# Notebook: a helix-and-strand minibinder on a Polyketide cyclase / dehydrase and lipid transport domain

The target was a Polyketide cyclase / dehydrase and lipid transport protein from Saccharomonospora; the sequence used may be one domain of it. No binding was measured at any point: the structures and the effects described here alike came out of computation.

Target sequence: MITITHTQTVGASPDQWEHCLERLERKARAPMGFVPAIVGCSVLAEYDDGFLRRIELPDGTRLRERVFVHSADHFVFDQVDDPDLTAIENRLTVSEGEIRFTIRVTLSAKGTERAFGDVEWFRGTHDYFGSTVESIVAGLAAHRD

The binder was a 63-residue minibinder, and its first version served as the initial baseline.

Starting design: MFEITFKSPNSSITFIIDEINEEQVDKLAEILYDAYIRHTPNGSLTPEDFREYIRKVVKKKKK

Here is the predicted structure of the unmutated complex.
Amino acid sequence: MITITHTQTVGASPDQWEHCLERLERKARAPMGFVPAIVGCSVLAEYDDGFLRRIELPDGTRLRERVFVHSADHFVFDQVDDPDLTAIENRLTVSEGEIRFTIRVTLSAKGTERAFGDVEWFRGTHDYFGSTVESIVAGLAAHRD
Amino acid sequence: MFEITFKSPNSSITFIIDEINEEQVDKLAEILYDAYIRHTPNGSLTPEDFREYIRKVVKKKKK
């Protein structure tokens, strides 16, 4: 099984922590504007420990994600409709006086086989999540308004 | 378990791979080299360096 972690420093000071947490939750429910590849999102159901969302990609593909909210700084997006991914985690941390954002991607058994059989697919996959982290960090660091 | 991190001033990428066998060394080295180049454009490591490192890790896991 392969796990890929992308971490980037948020350009906000640590005293902006609560603001970043609020935006992280807003992104989880309405990712448009934070995640470039998501062009639509609907929250289909609410649960005590999170929610079910359906995202739409530019090609019209719709994917369900079961979102677990472990804490205000820790979201897990279980991948219901993607055969190559098991889960995507979002985590916000403070380290050495800086706020840092992390995406952790866990490949399924099928996705792990594909990574070893198709290097171009795997390269594209980790590049995509790297670019996604950059876009999210920009949204987390943006001024209020 | 195999774990490797590539860092730049403001970002990092970490790969965690539960199991690697000898047949996977060349493919994994290619993957890691591609990630290395993106995060360390002035680095001096080569694809052969990654192959050698991965082989050592595979041998070290055998008892």

## The site and the first baseline

The modelled site combined two target surfaces. One was the N-terminal strand, Ile2 to Thr9, with Met1 just before it. The other was a helical face running from Ala115 to Glu134, with Phe116, Val119 and Phe122 giving it a greasy stretch and Arg123, His126, Asp127 and Glu134 a more polar one.

The binder met them with two elements. Its second strand paired with the target's strand through backbone hydrogen bonds from Asn10, Ser12, Thr14 and Ile16 to the target's Thr9, Thr7, Thr5 and Thr3. Between these, Ile13, Phe15 and Ile17 pointed side chains at the target. Its first helix lay along the target's helical face, with Gln24, Glu30, Ile31, Asp34 and Arg38 in contact.

## Phe15Ile

The first candidate shortened a strand residue. In the baseline, the binder's Phe15 rested against the target's Ile4, Phe122 and His126, bridging strand and helix. Variant Phe15Ile was annotated as affinity-lowering, a plain drop in the prediction, so the baseline stayed. Ile15 made only light contact with Ile2, Thr3 and Phe122, and the contact with His126 was gone. The likely reason is lost size: isoleucine is smaller than phenylalanine and has no aromatic ring to lay against Phe122 and His126.

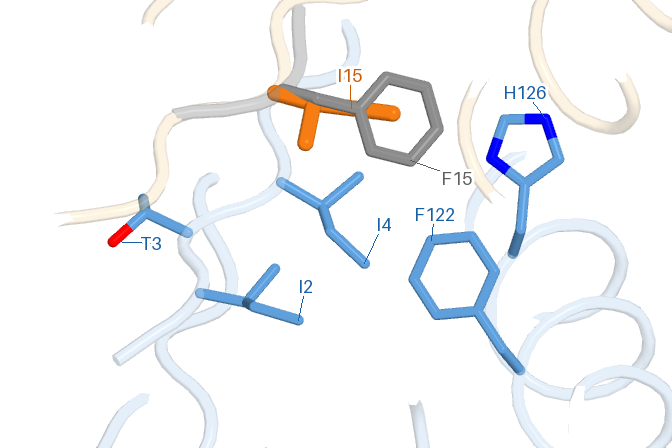
Close-up of Phe15Ile, with the old side chain in gray, the new one in orange and target residues Ile2, Thr3, Ile4, Phe122 and His126 in blue. Only one of the repeated predictions is pictured each time, with dashes for its possible hydrogen bonds; the description keeps to bonds found in a majority of the models.

## Phe15Arg

The next candidate put a charged side chain at the same position, replacing the same Phe15 contacts with Ile4, Phe122 and His126. Phe15Arg was predicted to leave the binder much weaker, and the baseline was kept. The model did not settle on a reliable bound arrangement, so there were no new contacts to read. A positive charge placed against largely hydrophobic neighbours probably paid too high a cost in lost water contact.

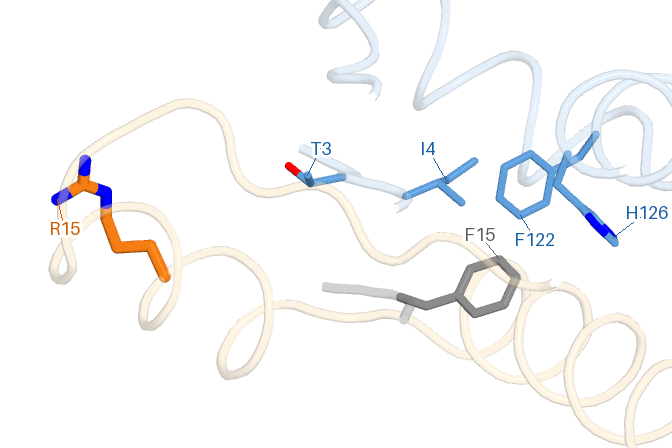
Close-up of Phe15Arg, with the variant laid onto the earlier design's pose, near target residues Thr3, Ile4, Phe122 and His126.

## Gln24Leu

Attention moved to the start of the binder's helix, where Gln24 lay against the target's Phe116. This mutation exchanged a polar side chain for a hydrophobic one of similar length. Honestly, the Gln24Leu mutant looked like a wash in the prediction, and the baseline was unchanged. Leu24 still touched Phe116. Nearby, Lys27 and Ile31 of the binder also reached Phe116, while Ile31 let go of Val119. One contact had replaced another of much the same kind, which may be why the greasier side chain brought no visible gain.

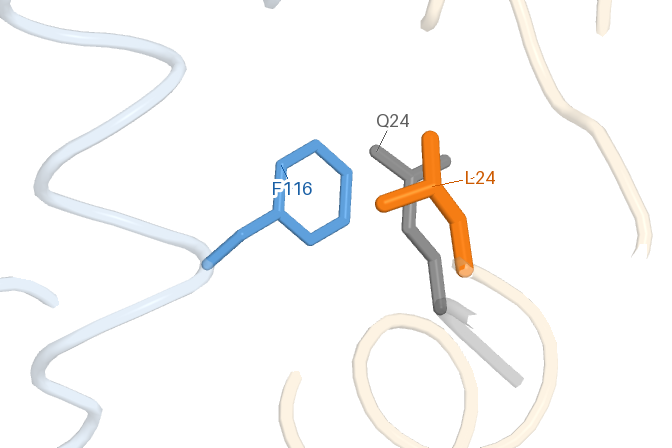
Close-up of Gln24Leu beside target residue Phe116.

## Ser12Gln

Ser12 sat in the binder's pairing strand, and its recorded contact was a backbone-to-backbone hydrogen bond with the target's Thr7. The candidate gave it a longer polar side chain. Variant Ser12Gln was annotated as affinity-preserving by the prediction; the baseline stayed in place. Gln12 kept the same backbone bond to Thr7, and its side chain added no listed contact. The pairing relies on the backbone, so a side-chain exchange that leaves it intact would be expected to matter little.

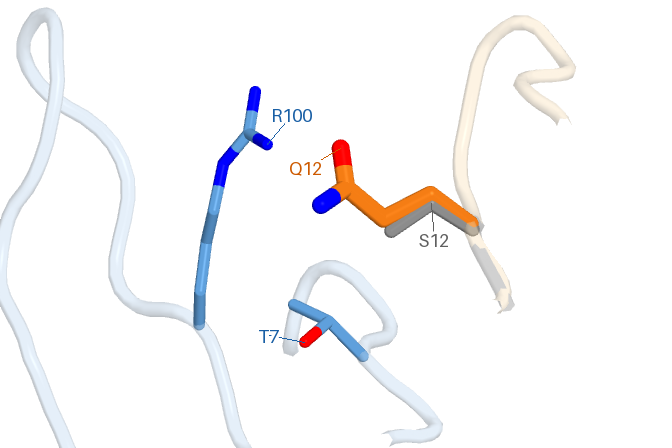
Close-up of Ser12Gln near target residues Thr7 and Arg100.

## Asp34Ile

In the middle of the binder's helix, Asp34 lay against the target's Arg123. The mutation replaced this acidic residue with a branched hydrophobic one. Asp34Ile was predicted to leave the binder a stronger binder, a plain improvement, and it became the new baseline.

Ile34 held on to Arg123 and added Phe122. The surroundings shifted too: Lys27 and Ile31 moved onto Phe116, and Ile31 also reached Ala115, while Ile13 lost Ile4 and His6. The gain probably came from a hydrophobic side chain meeting Phe122, where an acid had little to offer. Asp34 had been close to a positively charged arginine, but no salt bridge was listed, so no such bond was given up.

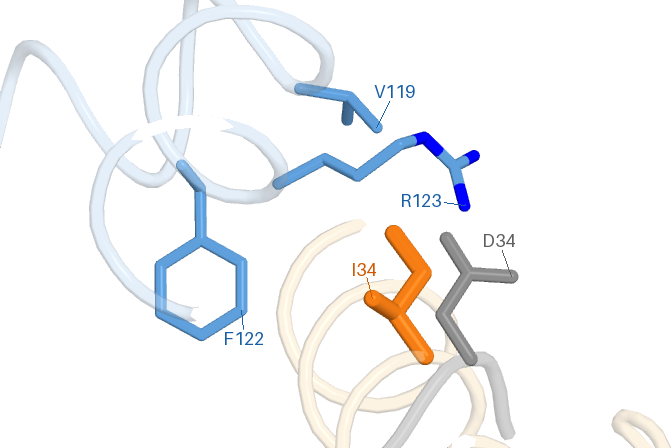
Close-up of Asp34Ile near target residues Val119, Phe122 and Arg123.

## Ala35Tyr

One residue along, the small Ala35 touched the target's His126. The candidate put a large aromatic side chain with a hydroxyl group there. Honestly, the Ala35Tyr mutant looked like a big step backward in the prediction, and the Asp34Ile design remained the baseline. Tyr35 did gain a hydrogen bond to His126 and kept its contact with it. Elsewhere, however, Lys27 and Ile31 both lost Phe116, and Ile31 lost Ala115. The likely explanation is bulk: a side chain this large may have pushed the helix away from its better-fitting position.

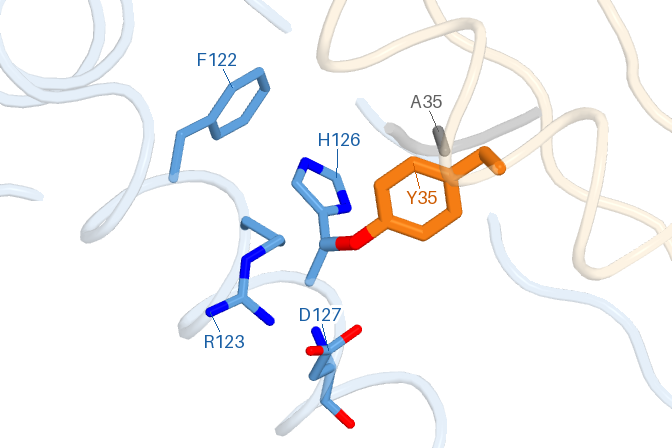
Close-up of Ala35Tyr near target residues Phe122, Arg123, His126 and Asp127.

## Phe15Val/Ile16Leu

This candidate carried two strand mutations. Phe15, again touching Ile4, Phe122 and His126, became the smaller valine. Its neighbour Ile16, known here only for its backbone bond to Thr3, became leucine. Variant Phe15Val/Ile16Leu was annotated as affinity-preserving in the prediction, and the baseline did not move.

Val15 kept only Ile4. Leu16 kept the backbone bond and added side-chain contact with Thr3, Ile13 gained His6, and Ala35 lost His126. The new contacts may have offset what the smaller residue 15 gave up, but the pair was not separated, so neither mutation can be judged alone.

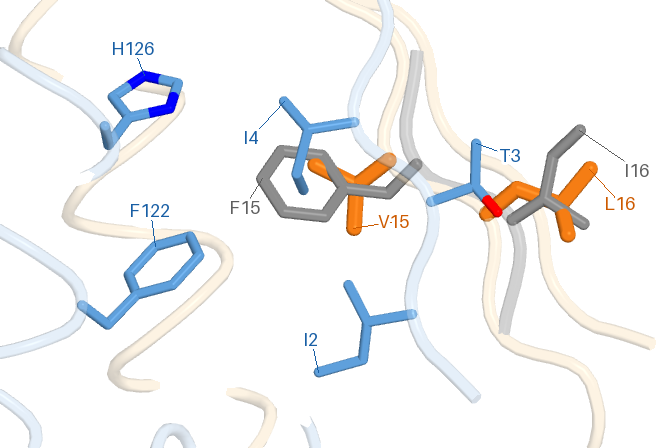
Close-up of Phe15Val/Ile16Leu near target residues Ile2, Thr3, Ile4, Phe122 and His126.

## Ile17Val/Arg38Phe

Two distant positions changed together. Ile17, near the end of the strand, touched the target's Ile2 and became valine. Arg38, further along the helix, touched Asp127 and Gly130, formed a salt bridge with Asp127, and became phenylalanine. Ile17Val/Arg38Phe was predicted to leave the binder an equally good one, so the baseline stood.

Val17 still met Ile2. Phe38 lost the salt bridge but lay against His126, Asp127 and Gly130. Aromatic contact with His126 may have made up for the missing charge pair, though the two mutations were tested only together.

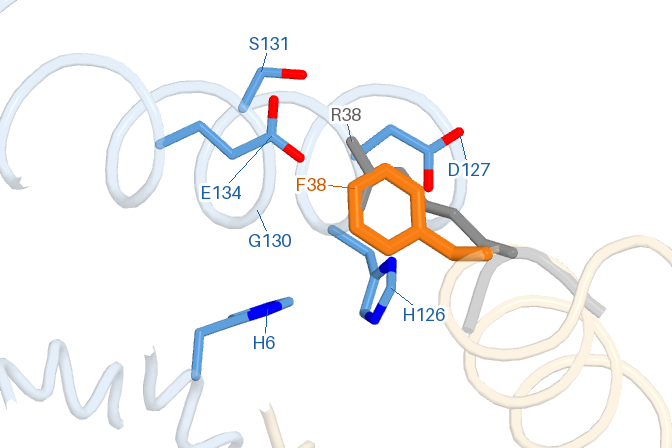
Close-up of Arg38Phe near target residues His6, His126, Asp127, Gly130, Ser131 and Glu134.

## Ile31Met/Ala35Ser

Both mutations lay on the helix. Ile31, in contact with Ala115, Phe116 and Phe122, became the longer, more flexible methionine. Ala35, touching His126, became serine, a small residue with a hydroxyl. Honestly, the Ile31Met/Ala35Ser mutant looked like an improvement in the prediction, and it became the new baseline.

Met31 kept all three contacts and reached across to Ile2. Ser35 kept His126 and added a hydrogen bond to it. Phe15 also gained Ile2, and Ile17 gained Phe116. Longer hydrophobic reach and a small polar partner for His126 are both plausible contributors; the test did not show which mattered.

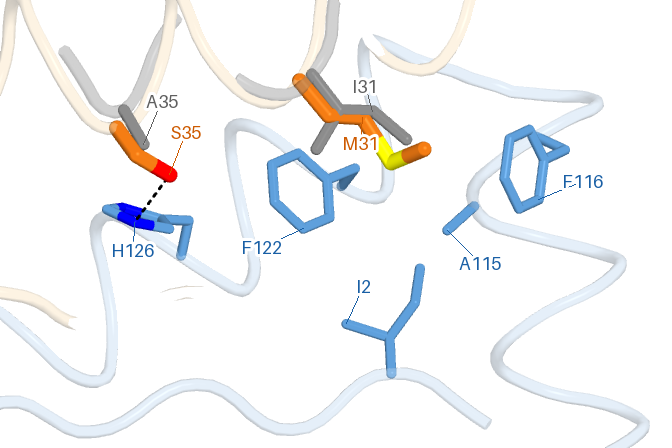
Close-up of Ile31Met/Ala35Ser near target residues Ile2, Ala115, Phe116, Phe122 and His126.

## Ser12Pro/Arg38Gln

Ser12, with its backbone bond to Thr7, became proline. Arg38, now touching His126, Asp127 and Gly130 with salt bridges to Asp127 and Glu134, became the uncharged glutamine. Variant Ser12Pro/Arg38Gln was annotated as strongly affinity-lowering by the prediction, and the baseline was retained. No dependable bound arrangement emerged, so no contacts could be compared. Proline lacks the backbone N–H of other residues and tends to disrupt strands, which makes it a likely culprit, but the loss of arginine's charge came along with it.

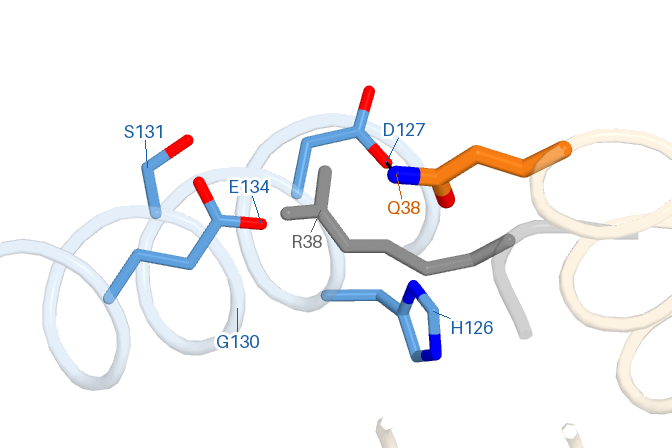
Close-up of Arg38Gln near target residues His126, Asp127, Gly130, Ser131 and Glu134.

## Met31Tyr/Ser35Gln

The two helix positions were revisited. Met31, touching Ile2, Ala115, Phe116 and Phe122, became tyrosine; Ser35, bonded to His126, became the longer glutamine. Met31Tyr/Ser35Gln was predicted to leave the binder far weaker, and the baseline stayed.

Tyr31 touched Phe122, Arg123 and His126 but abandoned Ile2, Ala115 and Phe116. Gln35 kept its hydrogen bond and contact with His126. Ile34 lost Phe122, and Asp18 lost its side-chain bond to the backbone of Met1. The bulky, rigid tyrosine probably could not fill the place methionine had occupied, although the share owed to Gln35 is unknown.

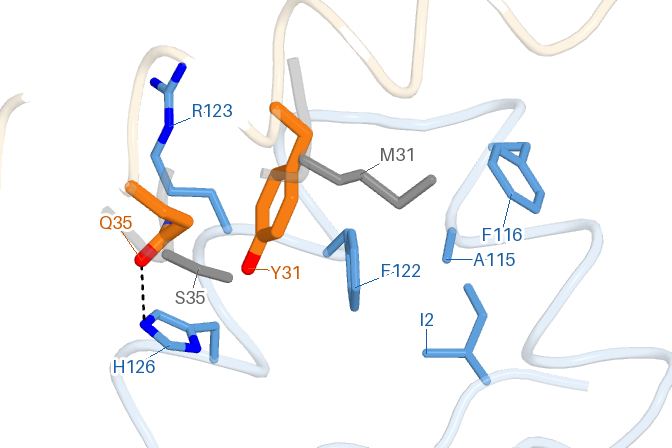
Close-up of Met31Tyr/Ser35Gln near target residues Ile2, Ala115, Phe116, Phe122, Arg123 and His126.

## Ile16Thr

Ile16 joined the target's Thr3 through the backbone alone, with no side-chain contact listed. The mutation made the residue more polar while keeping it branched. Honestly, the Ile16Thr mutant looked like an improvement in the prediction, and it was carried forward as the new baseline. Thr16 kept the same backbone bond to Thr3 and showed no other change. The contacts therefore do not explain the gain.

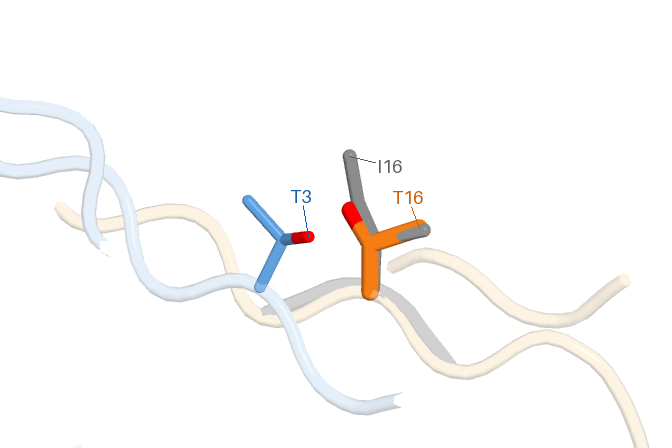
Close-up of Ile16Thr beside target residue Thr3.

## Ser35Gln/Arg38Ser

Ser35, hydrogen-bonded to His126, again became glutamine. Arg38, which touched His126, Asp127 and Gly130 and formed a salt bridge with Glu134, became the short, neutral serine. Variant Ser35Gln/Arg38Ser was annotated as affinity-lowering in the prediction, and the baseline held.

Gln35 touched Phe122 and His126 but lost the hydrogen bond. Ser38 formed one to His126, yet lost the salt bridge and the contacts with Asp127 and Gly130. Losing arginine's reach and charge beside acidic residues probably hurt, with an unknown contribution from Gln35.

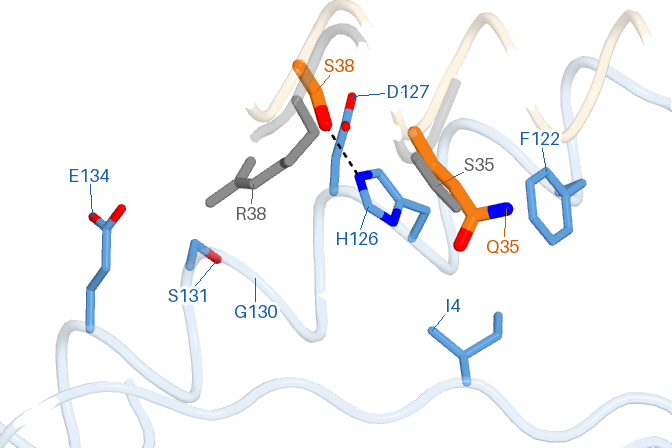
Close-up of Ser35Gln/Arg38Ser near target residues Ile4, Phe122, His126, Asp127, Gly130, Ser131 and Glu134.

## Lys27Ser

Lys27, on the binder's helix, lay along the target's Phe116. The mutation replaced its long charged chain with a short polar one. Lys27Ser was predicted to leave the binder equally good, and the baseline was unchanged. Ser27 still touched Phe116 and added a side-chain hydrogen bond to that residue's backbone. The new bond may have compensated for the shorter chain.

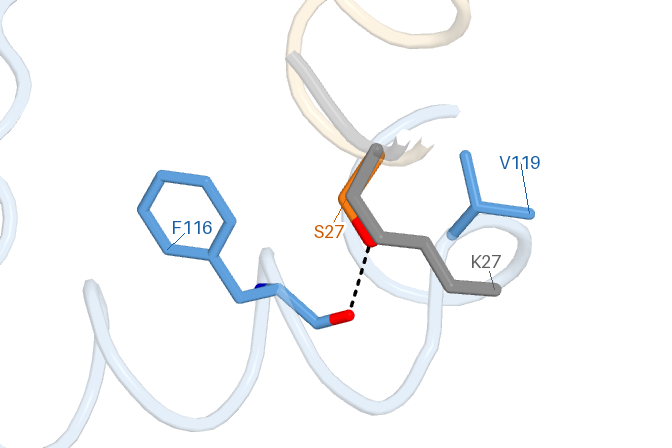
Close-up of Lys27Ser near target residues Phe116 and Val119.

## Ile13Val

On the strand, Ile13 touched the target's His6 and His126. Valine, the replacement, is one carbon smaller. Honestly, the Ile13Val mutant looked like a step backward in the prediction, and the baseline stayed. Val13 kept His6 but no longer reached His126, and Pro9 lost its backbone hydrogen bond to Arg100. The shorter side chain likely gave up useful contact between the two histidines.

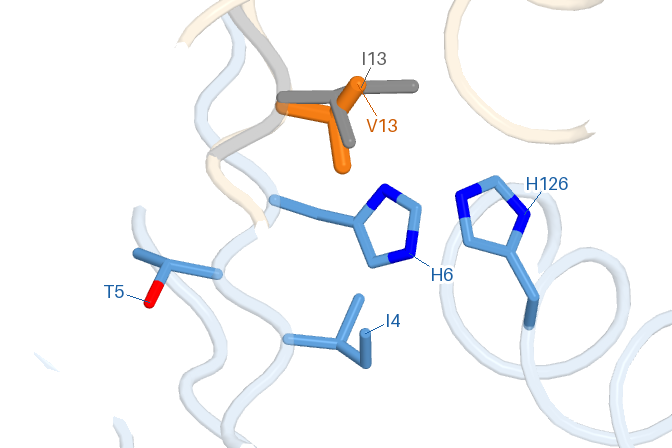
Close-up of Ile13Val near target residues Ile4, Thr5, His6 and His126.

## Arg38Asn

Here Arg38 was changed alone, from the same contacts with His126, Asp127 and Gly130 and the salt bridge with Glu134. Variant Arg38Asn was annotated as affinity-lowering by the prediction, so the baseline was kept. Asn38 touched His126 and formed a hydrogen bond to Asp127, but Gly130 and the salt bridge were lost, as was Pro9's backbone bond to Arg100. One neutral hydrogen bond probably did not replace a long, positively charged side chain among acidic neighbours.

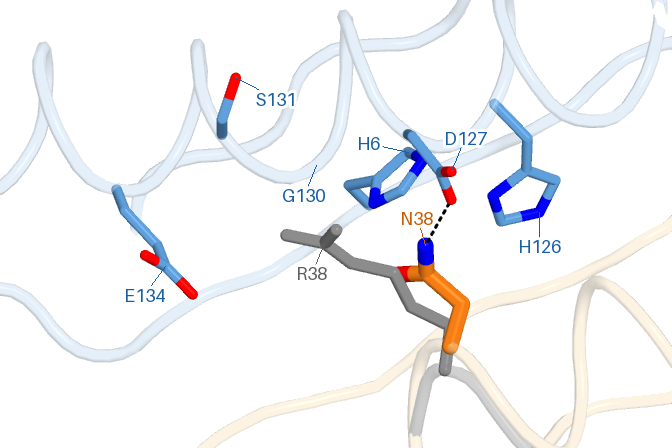
Close-up of Arg38Asn near target residues His6, His126, Asp127, Gly130, Ser131 and Glu134.

## Glu30Gln

Glu30 lay against the target's Val119. The mutation removed its charge and kept nearly the same shape. Glu30Gln was predicted to leave the binder an equally good one, and the baseline remained. Gln30 made the same contact with Val119. With no charged partner listed for Glu30, losing its charge would be expected to cost little.

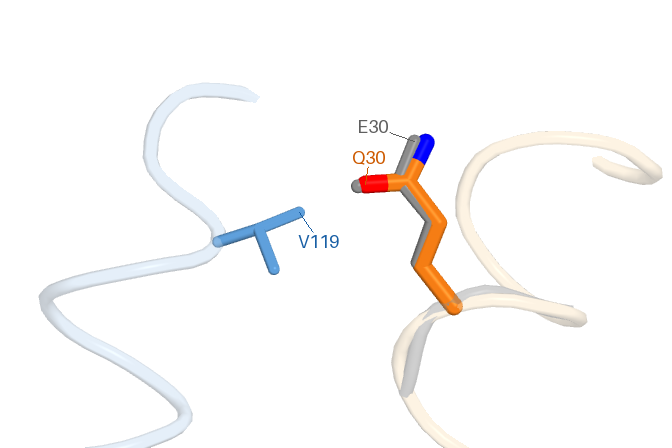
Close-up of Glu30Gln beside target residue Val119.

## The design that stood at the end

The overall best was the baseline carrying Asp34Ile, Ile31Met/Ala35Ser and Ile16Thr, predicted to be far better than the starting design.

Final design: MFEITFKSPNSSITFTIDEINEEQVDKLAEMLYISYIRHTPNGSLTPEDFREYIRKVVKKKKK

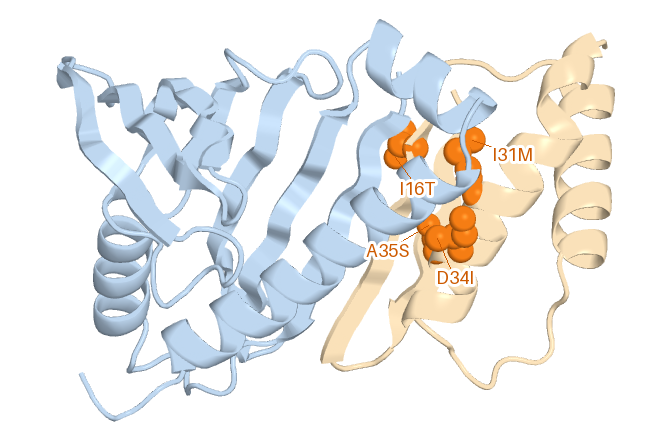
The whole final complex, with the target in pale blue, the binder in pale orange and the side chains that differ from the start as orange spheres.

## What this target wants from a binder

The predictions favor a strand that pairs with the target's Thr3, Thr5, Thr7 and Thr9 through its backbone. Side chains at positions 12 and 16 have some freedom, and threonine at 16 is favored. Proline at 12 is best avoided, although its poor result came together with a change at 38.

Toward the target, position 13 favors isoleucine over valine, and position 15 favors a large aromatic. Isoleucine there was predicted to be weaker and arginine much weaker; valine held level only alongside Ile16Leu.

On the helix, position 34 favors a hydrophobic residue against Phe122 and Arg123. Position 31 appears to suit flexible methionine, and position 35 a small residue such as serine near His126. Those two gains came together, so their shares are uncertain. Tyrosine at 35 is to be avoided, and tyrosine at 31 looks risky, though it was tried only with Ser35Gln.

Position 38 favors arginine, whose positive charge suits Asp127 and Glu134. Asparagine alone was predicted to be weaker, while phenylalanine held level in a paired test. Positions 24, 27 and 30 tolerated the changes tried, making them less promising places to look for large gains.